# Nanobody side chains at the surface of a Chloroflexota response regulatory domain

The target was a response regulatory domain-containing protein from Chloroflexota, or possibly one domain of it.

Target sequence: MVDTTKSQPIILIVEDTIDFAEMTMRILERIGIHAFHTMTAPEAIDFIGQQCPDLILLDLNLPGQSGWEVLKHLNDSHIDRHVPVIVTSAYSDSANRLVGKLQNVYKYMIKPFPPQDLMQTVREVLNLEEA

Starting nanobody, numbered sequentially along the chain: QVQLVESGGGLVQAGGSLRLSCAASGFTYRPFYMAWYRQAPGKEREWVAAIVLPGGLTKYADSVKGRFTISRDNAKNTVYLQMNSLKPEDTAVYYCYVFSEYDYWGQGTQVTVSA

This is the structural model for those sequences.
Amino acid sequence: MVDTTKSQPIILIVEDTIDFAEMTMRILERIGIHAFHTMTAPEAIDFIGQQCPDLILLDLNLPGQSGWEVLKHLNDSHIDRHVPVIVTSAYSDSANRLVGKLQNVYKYMIKPFPPQDLMQTVREVLNLEEA
Amino acid sequence: QVQLVESGGGLVQAGGSLRLSCAASGFTYRPFYMAWYRQAPGKEREWVAAIVLPGGLTKYADSVKGRFTISRDNAKNTVYLQMNSLKPEDTAVYYCYVFSEYDYWGQGTQVTVSA
């Protein structure tokens, strides 16, 4: 097992609900990760252009359905490094289920999820399963 | 010292109602997420309902959706579970869970629903 304590993964949280973003950042702190947070798709796209994240937690239900713009940007940008996305949503409607089939989407999670579910998912996607 | 005090359990006939309470105190960091779990004899503890704090985003397990309501009194740091249309399958020990700087669990309160 590779010890990753010397380097910090760059995790971007794209979420317009501040209380849920704070919860999510606290969950990640429990596994030793300091995440970055943006509230809008344009801010997230700017962040991605300046710093390529190792993982994006994306609220699909941003205002004006702009969460889809972040996914489109990832697919269109020809980034050599594959950036996994955990999509979060308050709703389980059928349009959101199709998102789970997109190339970059690792998992689709309905908010609010138990903190342990996110911790486990992030460990899996980043290969941090150190007991 | 962190304390979670659950109350409101008991024996009720099928179709009846109960209201569980979980009073939380003594946290260094405010709670961010509170939930109810339940455990029936011989089964694993299962998630029932949750609320994100303070904004109040909620989610329910399919087995209780439409019958149970989670709510919060922010002034008292208390979370409630209103349980309506109770079924014998709802019989379990109900546990309050709080996510803050650590995982905190209450001691549990018994709910028994008789046919």
């Amino acid at each position: 097992m590779v010890d990753t304590t010397k380097s910090q993964p760059i995790i971007l949280i794209v979420e317009d609900t501040i209380d849920f973003a704070e919860m999510t950042m606290r969950i990640l702190e429990r596994i030793g990760i300091h995440a970055f947070h943006t509230m809008t798709a344009p801010e997230a796209i700017d962040f991605i252009g300046q710093q390529c994240p190792d993982l994006i937690l994306l609220d699909l239900n941003l205002p004006g359905q702009s969460g889809w713009e972040v996914l489109k940007h990832l697919n269109d940008s020809h980034i050599d490094r594959h950036v996994p996305v955990i999509v979060t949503s308050a709703y389980s409607d059928s349009a959101n289920r199709l998102v789970g089939k997109l190339q970059n989407v690792y998992k689709y999670m309905i908010k609010p999820f138990p903190p342990q579910d996110l911790m486990q998912t992030v460990r899996e996607v980043l290969n941090l399963e150190e007991a | 010292q962190v304390q979670l005090v659950e109350s409101g359990g008991g024996l009720v006939q099928a179709g009846g109602s109960l209201r569980l309470s979980c009073a939380a105190s003594g946290f260094t960091y405010r709670p961010f997420y509170m939930a109810w779990y339940r455990q029936a004899p011989g089964k694993e503890r299962e998630w029932v309902a949750a609320i994100v704090l303070p904004g109040g985003l909620t989610k329910y397990a399919d087995s209780v959706k439409g019958r149970f309501t989670i709510s919060r009194d922010n002034a008292k740091n208390t979370v409630y579970l209103q349980m309506n249309s109770l079924k014998p399958e709802d019989t379990a020990v109900y546990y309050c869970y709080v996510f803050s700087e650590y995982d905190y669990w209450g001691q549990g309160t018994q709910v028994t629903v008789s046919a």

All structures and binding outcomes described here were predicted by computation, and none has been measured.

## V52L and D103E

The binder swaps V52L and D103E deserved a look because together they impaired predicted binding. In CDR2, V52 had rested against target D19, F20, M23 and P112, and the longer leucine kept all but D19. In CDR3, D103 had formed a salt bridge with target R30 and a hydrogen bond to target Q116, and glutamate kept only the hydrogen bond.

The binder's own R30 also lost its salt bridge to target E22. New contacts, including a hydrogen bond from binder Y37 to target Q116, apparently did not make up for the two ion pairs. The starting design remained the running best.

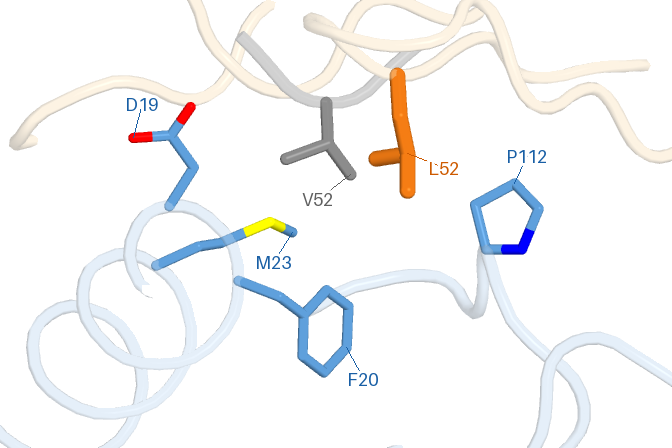
V52L beside target D19, F20, M23 and P112, with the old side chain in gray, the new one in orange and target residues in blue. Throughout, dashed lines are the polar contacts of just the one model drawn; the text counts only contacts that most of the models share.

## Y97R and Y102R

The complex with the mutant bearing Y97R and Y102R, both in CDR3, was predicted to be far looser than with the running best. Binder Y97 had lain against target P115 and hydrogen-bonded to Q116, whereas Y102 only grazed target R30. The mutant had no reliable bound structure. Losing a ring against proline and bringing positive charge near a target arginine were both plausible causes.

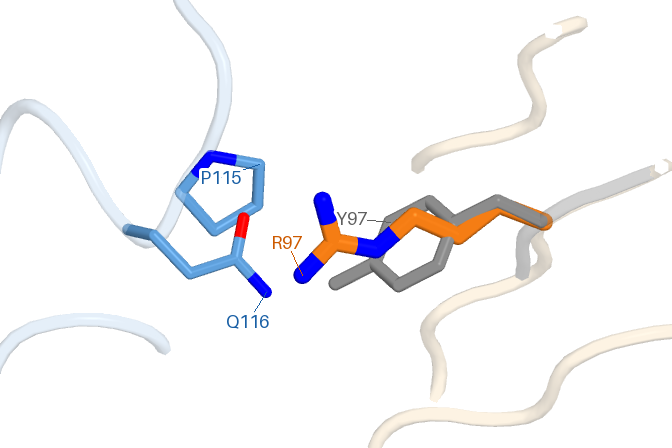
Y97R near target P115 and Q116, with the mutant laid onto the earlier design's pose.

## A50G and Y97R

A50G with Y97R rendered the binder far less sticky in the prediction. Binder A50, in CDR2, had made only glancing contact with target P112, and glycine removed its methyl group. Again no binding mode could be assigned with confidence. The recurrence cast suspicion on Y97R, although A50G could have contributed by loosening the backbone.

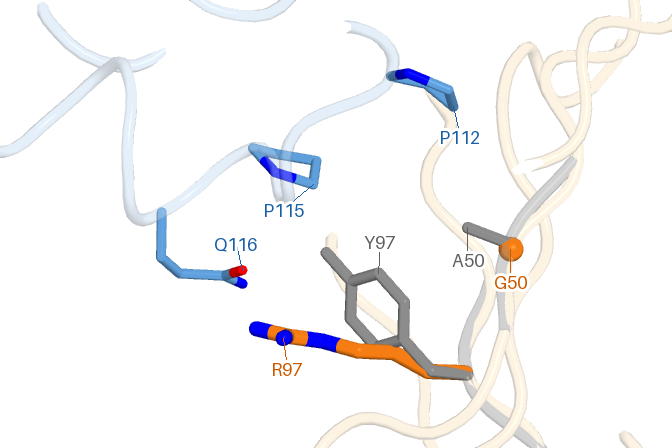
Y97R and A50G near target P112, P115 and Q116, with the mutant laid onto the earlier design's pose.

## Y33I and D103E

Y33I with D103E merited attention because the pair severely impaired predicted binding. Binder Y33, in CDR1, had spanned target M23 and the stretch P112, F113, P114 and P115. Isoleucine is hydrophobic too, but lacks the broad face that suits such a proline-rich surface. The mutant could not be placed reliably, and since the swap at 103 also put the bridge to target R30 at risk, the loss could not be assigned to Y33I alone.

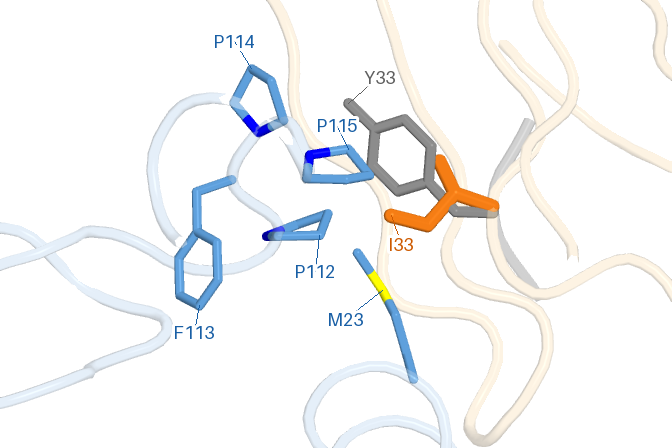
Y33I near target M23, P112, F113, P114 and P115, with the mutant laid onto the earlier design's pose.

## Y97V and D103I

With Y97V and D103I, the modelled complex was much looser than with the running best. The original binder residues had both hydrogen-bonded to target Q116, with Y97 also covering target P115 and D103 pairing with target R30. Valine and isoleucine side chains can supply neither hydrogen bonds nor charge, which may be why no dependable pose emerged.

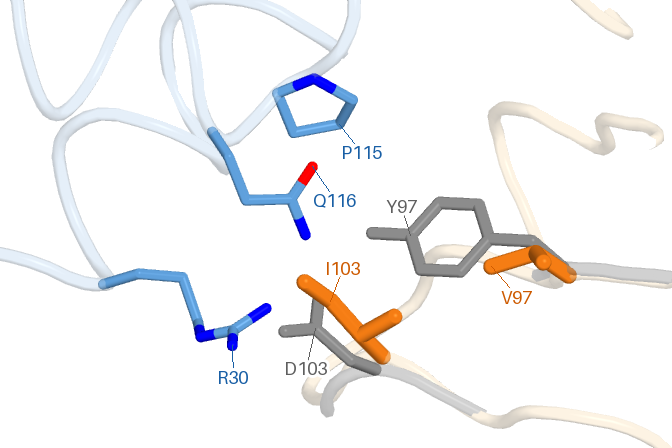
D103I and Y97V near target R30, P115 and Q116, with the mutant laid onto the earlier design's pose.

## F32E and T58V

F32E with T58V left the binder far less sticky by computation. Binder F32, in CDR1, had leaned on target M23 and R26, while T58, in CDR2, scarcely reached target P112. The mutant's placement was too uncertain to read. Glutamate might in principle pair with R26, but it is a poor neighbor for methionine and would bring like charge near target E22. That made F32E the likelier cause, though it was not tested alone.

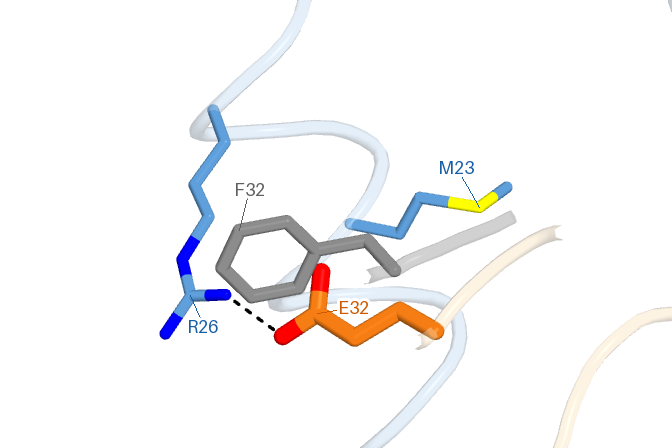
F32E beside target M23 and R26.

## Y29L and L53I

Y29L with L53I was worth examining because the pair improved predicted binding. Binder Y29, in CDR1, had only brushed target R26, and leucine made no persistent target contact. At CDR2 position 53, leucine and isoleucine alike just skimmed target D19. These contacts did not explain the gain, and neither swap could be credited separately. Both were carried forward in the new running best.

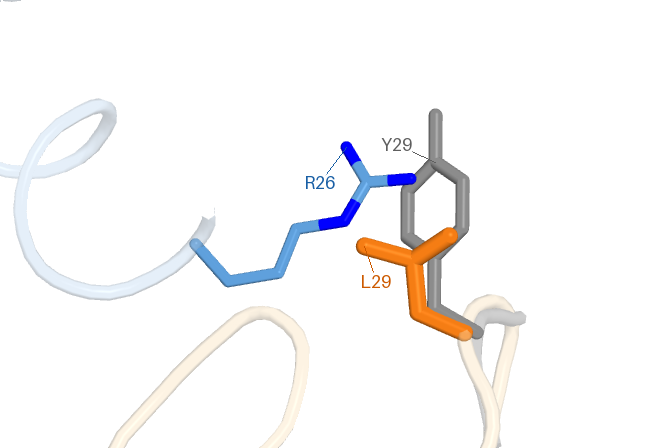
Y29L near target R26.

## F32Y

The complex formed with the F32Y mutant was predicted to be tighter than with the running best. Binder F32 by now lay against E22, M23 and R26 on a target helix. Tyrosine preserved all of that packing and added a hydrogen bond to R26. A ring with a polar tip appeared well matched to a patch where methionine sits among charged residues. F32Y joined Y29L and L53I in the running best.

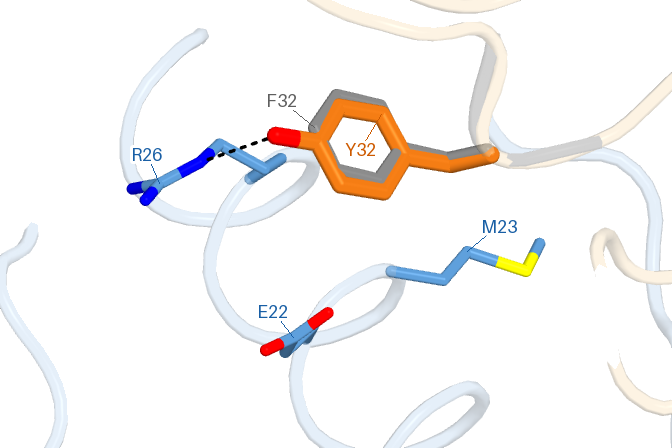
F32Y beside target E22, M23 and R26.

## I53L and D103E

I53L with D103E made the binder much less sticky in the model. Restoring leucine at 53 removed a faint contact with target D19. Binder E103 lay against target Q116 and kept the hydrogen bond to it, but lost the salt bridge with target R30.

Binder R30 also parted from target E22, and V52 from target D19. Fresh hydrogen bonds from binder Y32, Y37 and K59 did not appear to compensate, and the pair was set aside.

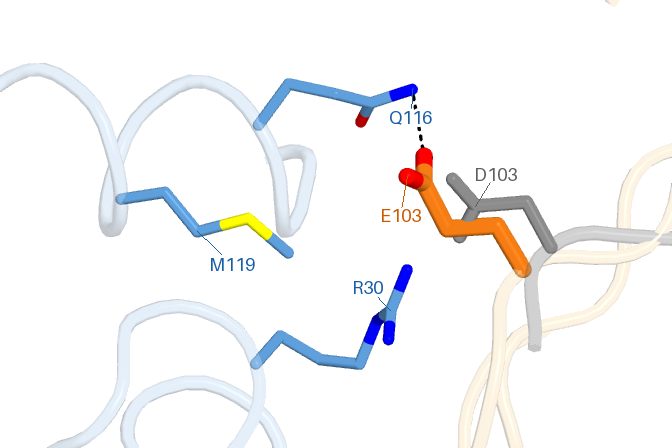
D103E beside target R30, Q116 and M119.

## P54S and E101D

P54S with E101D was instructive because the pair left predicted binding about where it was. In CDR2, serine sat against target D19 as proline had. In CDR3, aspartate at 101 was as marginal a neighbor of target R30 as glutamate had been.

Around them, contacts were traded. Binder R30 gained a salt bridge to target D19, while binder G55 lost its backbone hydrogen bond to that residue, and the hydrogen bond of binder Y32 moved from target R26 to E22. The exchanges seemed to balance, and the running best was retained.

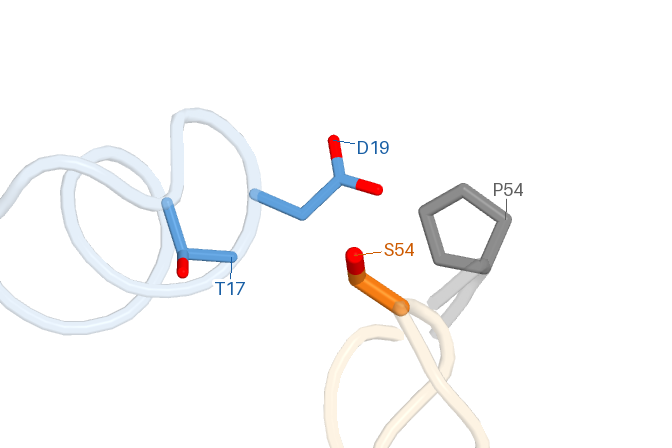
P54S beside target T17 and D19.

## V52L and D103E

When V52L and D103E were made in the current running best, the predicted complex was about as tight as without them. Binder L52 gave up target D19 and picked up M23, keeping F20 and P112. Binder E103 again held target Q116 but not target R30, and G55 lost its backbone hydrogen bond to target D19.

This time binder R30 kept target E22 and gained a salt bridge to D19, while binder Y37 and Y97 made new contacts with target Q116. The behavior of binder R30 may explain why the pair cost less here than in the starting design. It was not carried forward.

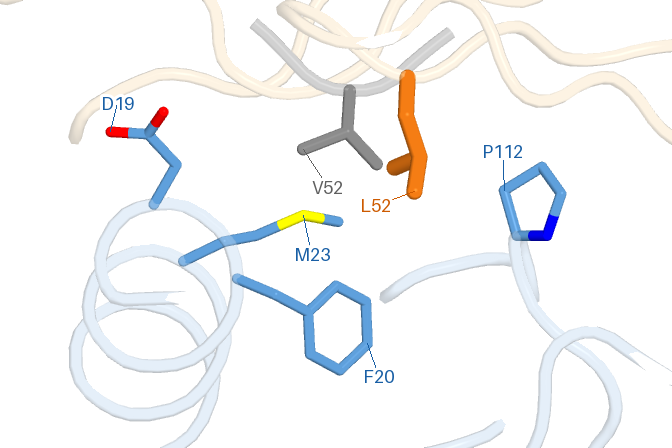
V52L beside target D19, F20, M23 and P112.

## D103E

D103E alone rendered the binder far less sticky by prediction. Glutamate kept the hydrogen bond to target Q116 and packed against it, but the salt bridge to target R30 disappeared. With the charge unchanged, the extra methylene presumably put the carboxylate in the wrong place to serve both partners. Comparison with the preceding mutant suggested that V52L, with its accompanying rearrangements, had offset a substantial penalty.

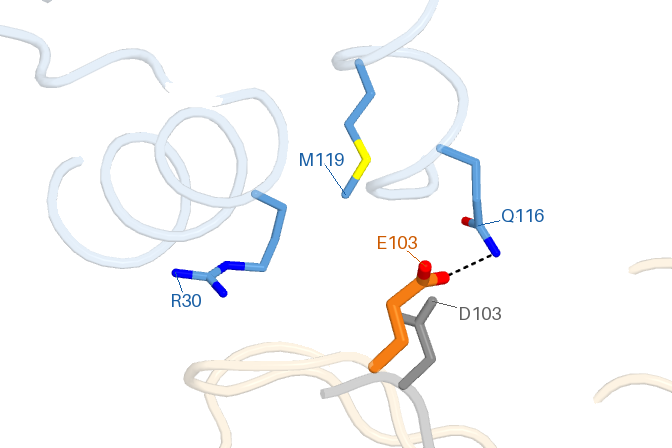
D103E beside target R30, Q116 and M119.

## A50P and S100N

A50P with S100N deserved notice because the pair sharply impaired predicted binding. Each new residue gained contact: binder P50 pressed on target P112, and N100, in CDR3, grazed target R30 where serine had made no lasting contact. However, binder Y33 lost target P112, V52 lost D19 and K59 lost I110. Proline may have distorted the backbone or crowded its neighbors, though S100N could not be excluded.

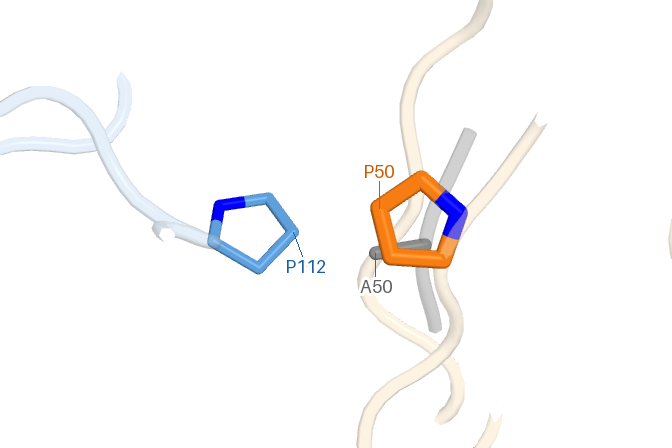
A50P beside target P112.

## D103Y

The complex bearing D103Y was computed to be far looser than with the running best. The small binder carboxylate that had linked target R30 and Q116 gave way to a bulky neutral ring, and no trustworthy pose remained. Together with the glutamate result, this suggested that the site favored both negative charge and short reach.

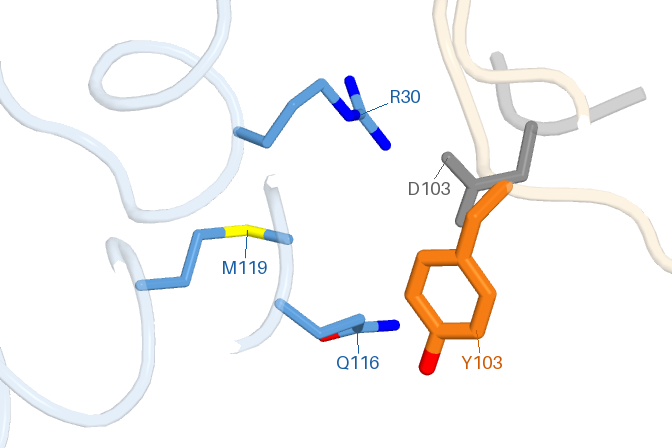
D103Y beside target R30, Q116 and M119.

## F99V

F99V made the binder much less sticky in the prediction. Binder F99, in CDR3, had contacted target R26, I27 and R30 on one helix and P115 on another. The valine mutant had no well-defined binding mode. A small branched side chain probably could not span the two helices, so hydrophobic character without size seemed insufficient.

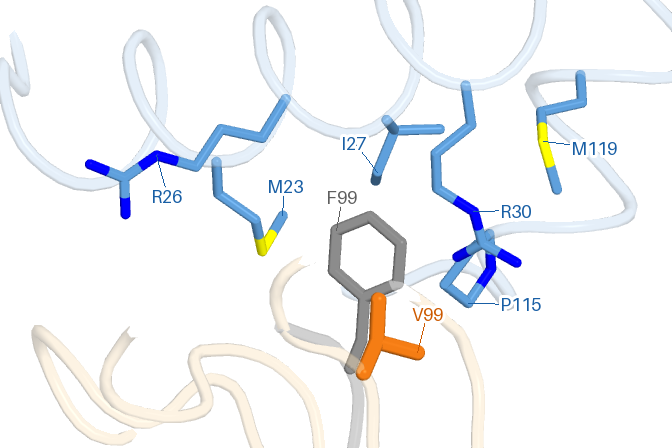
F99V beside target M23, R26, I27, R30, P115 and M119.

## Y97G

Y97G was worth a look because it greatly impaired predicted binding. In the running best, binder Y97 still lay against target P115 but no longer hydrogen-bonded to Q116. Removing the side chain nonetheless left the mutant without a credible pose. Arginine and valine at this position had fared similarly alongside other swaps, consistent with a need for the ring, either to cover P115 or to support CDR3.

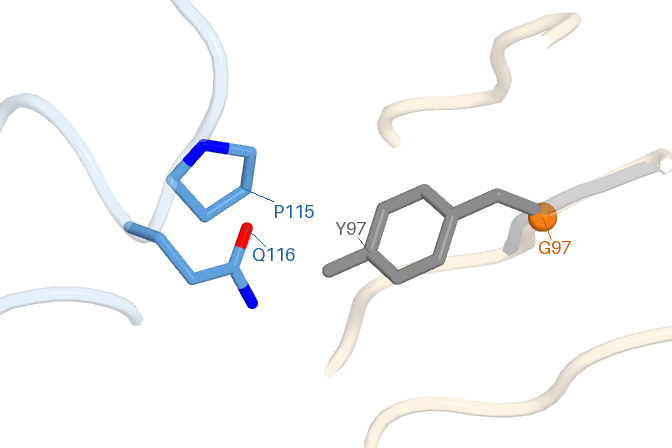
Y97G near target P115 and Q116, with the mutant laid onto the earlier design's pose.

## Y32Q

The complex with the Y32Q mutant was predicted to be looser than with the running best. Glutamine kept the hydrogen bond to target R26 and the packing on M23 and R26, but lost E22. Binder K59 gained contact with target K111. Since the hydrogen bond survived, tyrosine's advantage probably depended on its broad ring as well as its polar tip.

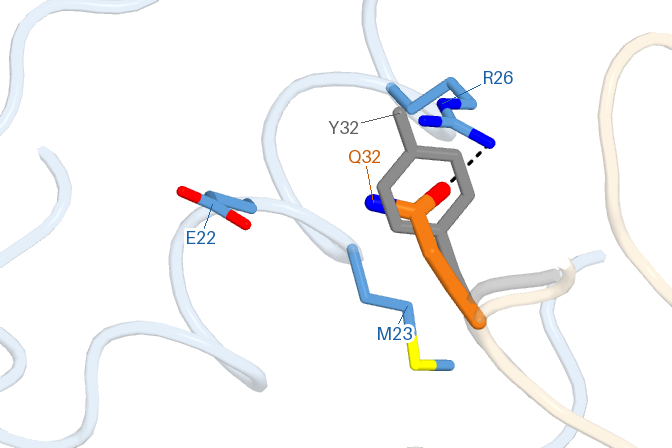
Y32Q beside target E22, M23 and R26.

## R30L

R30L, in the binder's CDR1, rendered it far less sticky in the model. Arginine had formed a salt bridge with target E22, and in some mutants had reached D19. Leucine could pair with neither acid, and its mutant could not be positioned with confidence. A long cationic side chain appeared to suit this acidic part of the target helix.

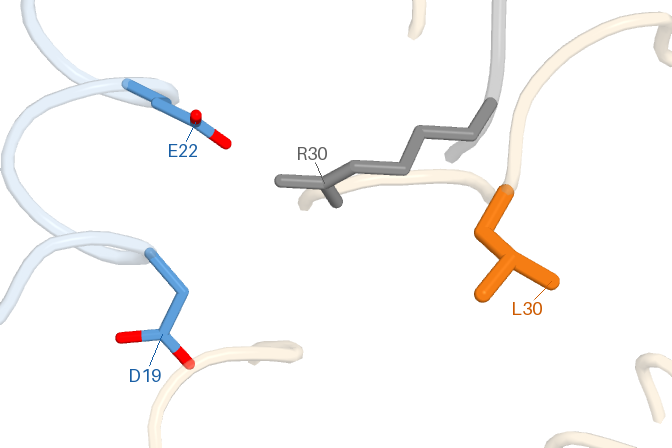
R30L near target D19 and E22, with the mutant laid onto the earlier design's pose.

## The resulting design and what the target favored

The best design overall carried Y29L, F32Y and L53I. It was predicted to bind better than the starting nanobody, with moderate confidence in the modelled interface.

Final sequence: QVQLVESGGGLVQAGGSLRLSCAASGFTLRPYYMAWYRQAPGKEREWVAAIVIPGGLTKYADSVKGRFTISRDNAKNTVYLQMNSLKPEDTAVYYCYVFSEYDYWGQGTQVTVSA

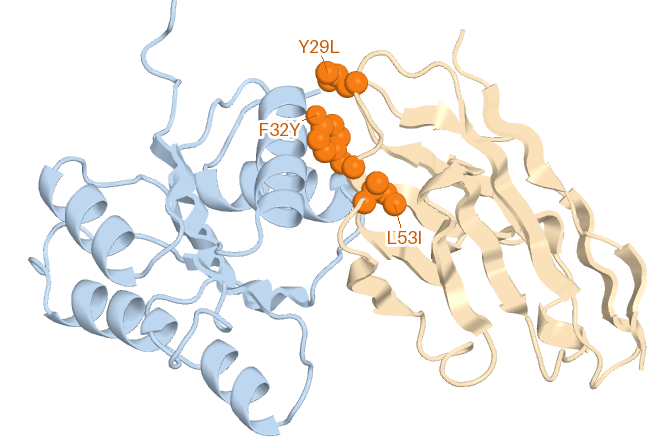
The whole final complex, with the target in pale blue, the binder in pale orange and the side chains that differ from the start as orange spheres.

The predictions favored aromatic rings at the center of the interface. Binder F99 spanned target R26, I27, R30 and P115, and Y97 covered P115. Binder Y33 joined target M23 to the stretch from P112 to P115, although it was replaced only alongside another swap. At binder position 32, tyrosine did better than phenylalanine or glutamine, combining packing on target E22, M23 and R26 with a hydrogen bond to R26.

They also favored two complementary charges: arginine at binder position 30 for target E22, and aspartate at 103 for target R30 and Q116. Further contact came from binder V52, P54 and G55 around target D19, from L57 and K59 along target I110 to P112, and from framework W47 on target P114. Peripheral binder positions 29, 53, 54 and 101 accepted modest changes in paired swaps.

The predictions argued against shrinking or charging the central rings, removing either key charge, or lengthening D103, whose glutamate replacement broke even only with V52L in one background. Added contacts were also no benefit when established ones were lost, as with A50P and S100N.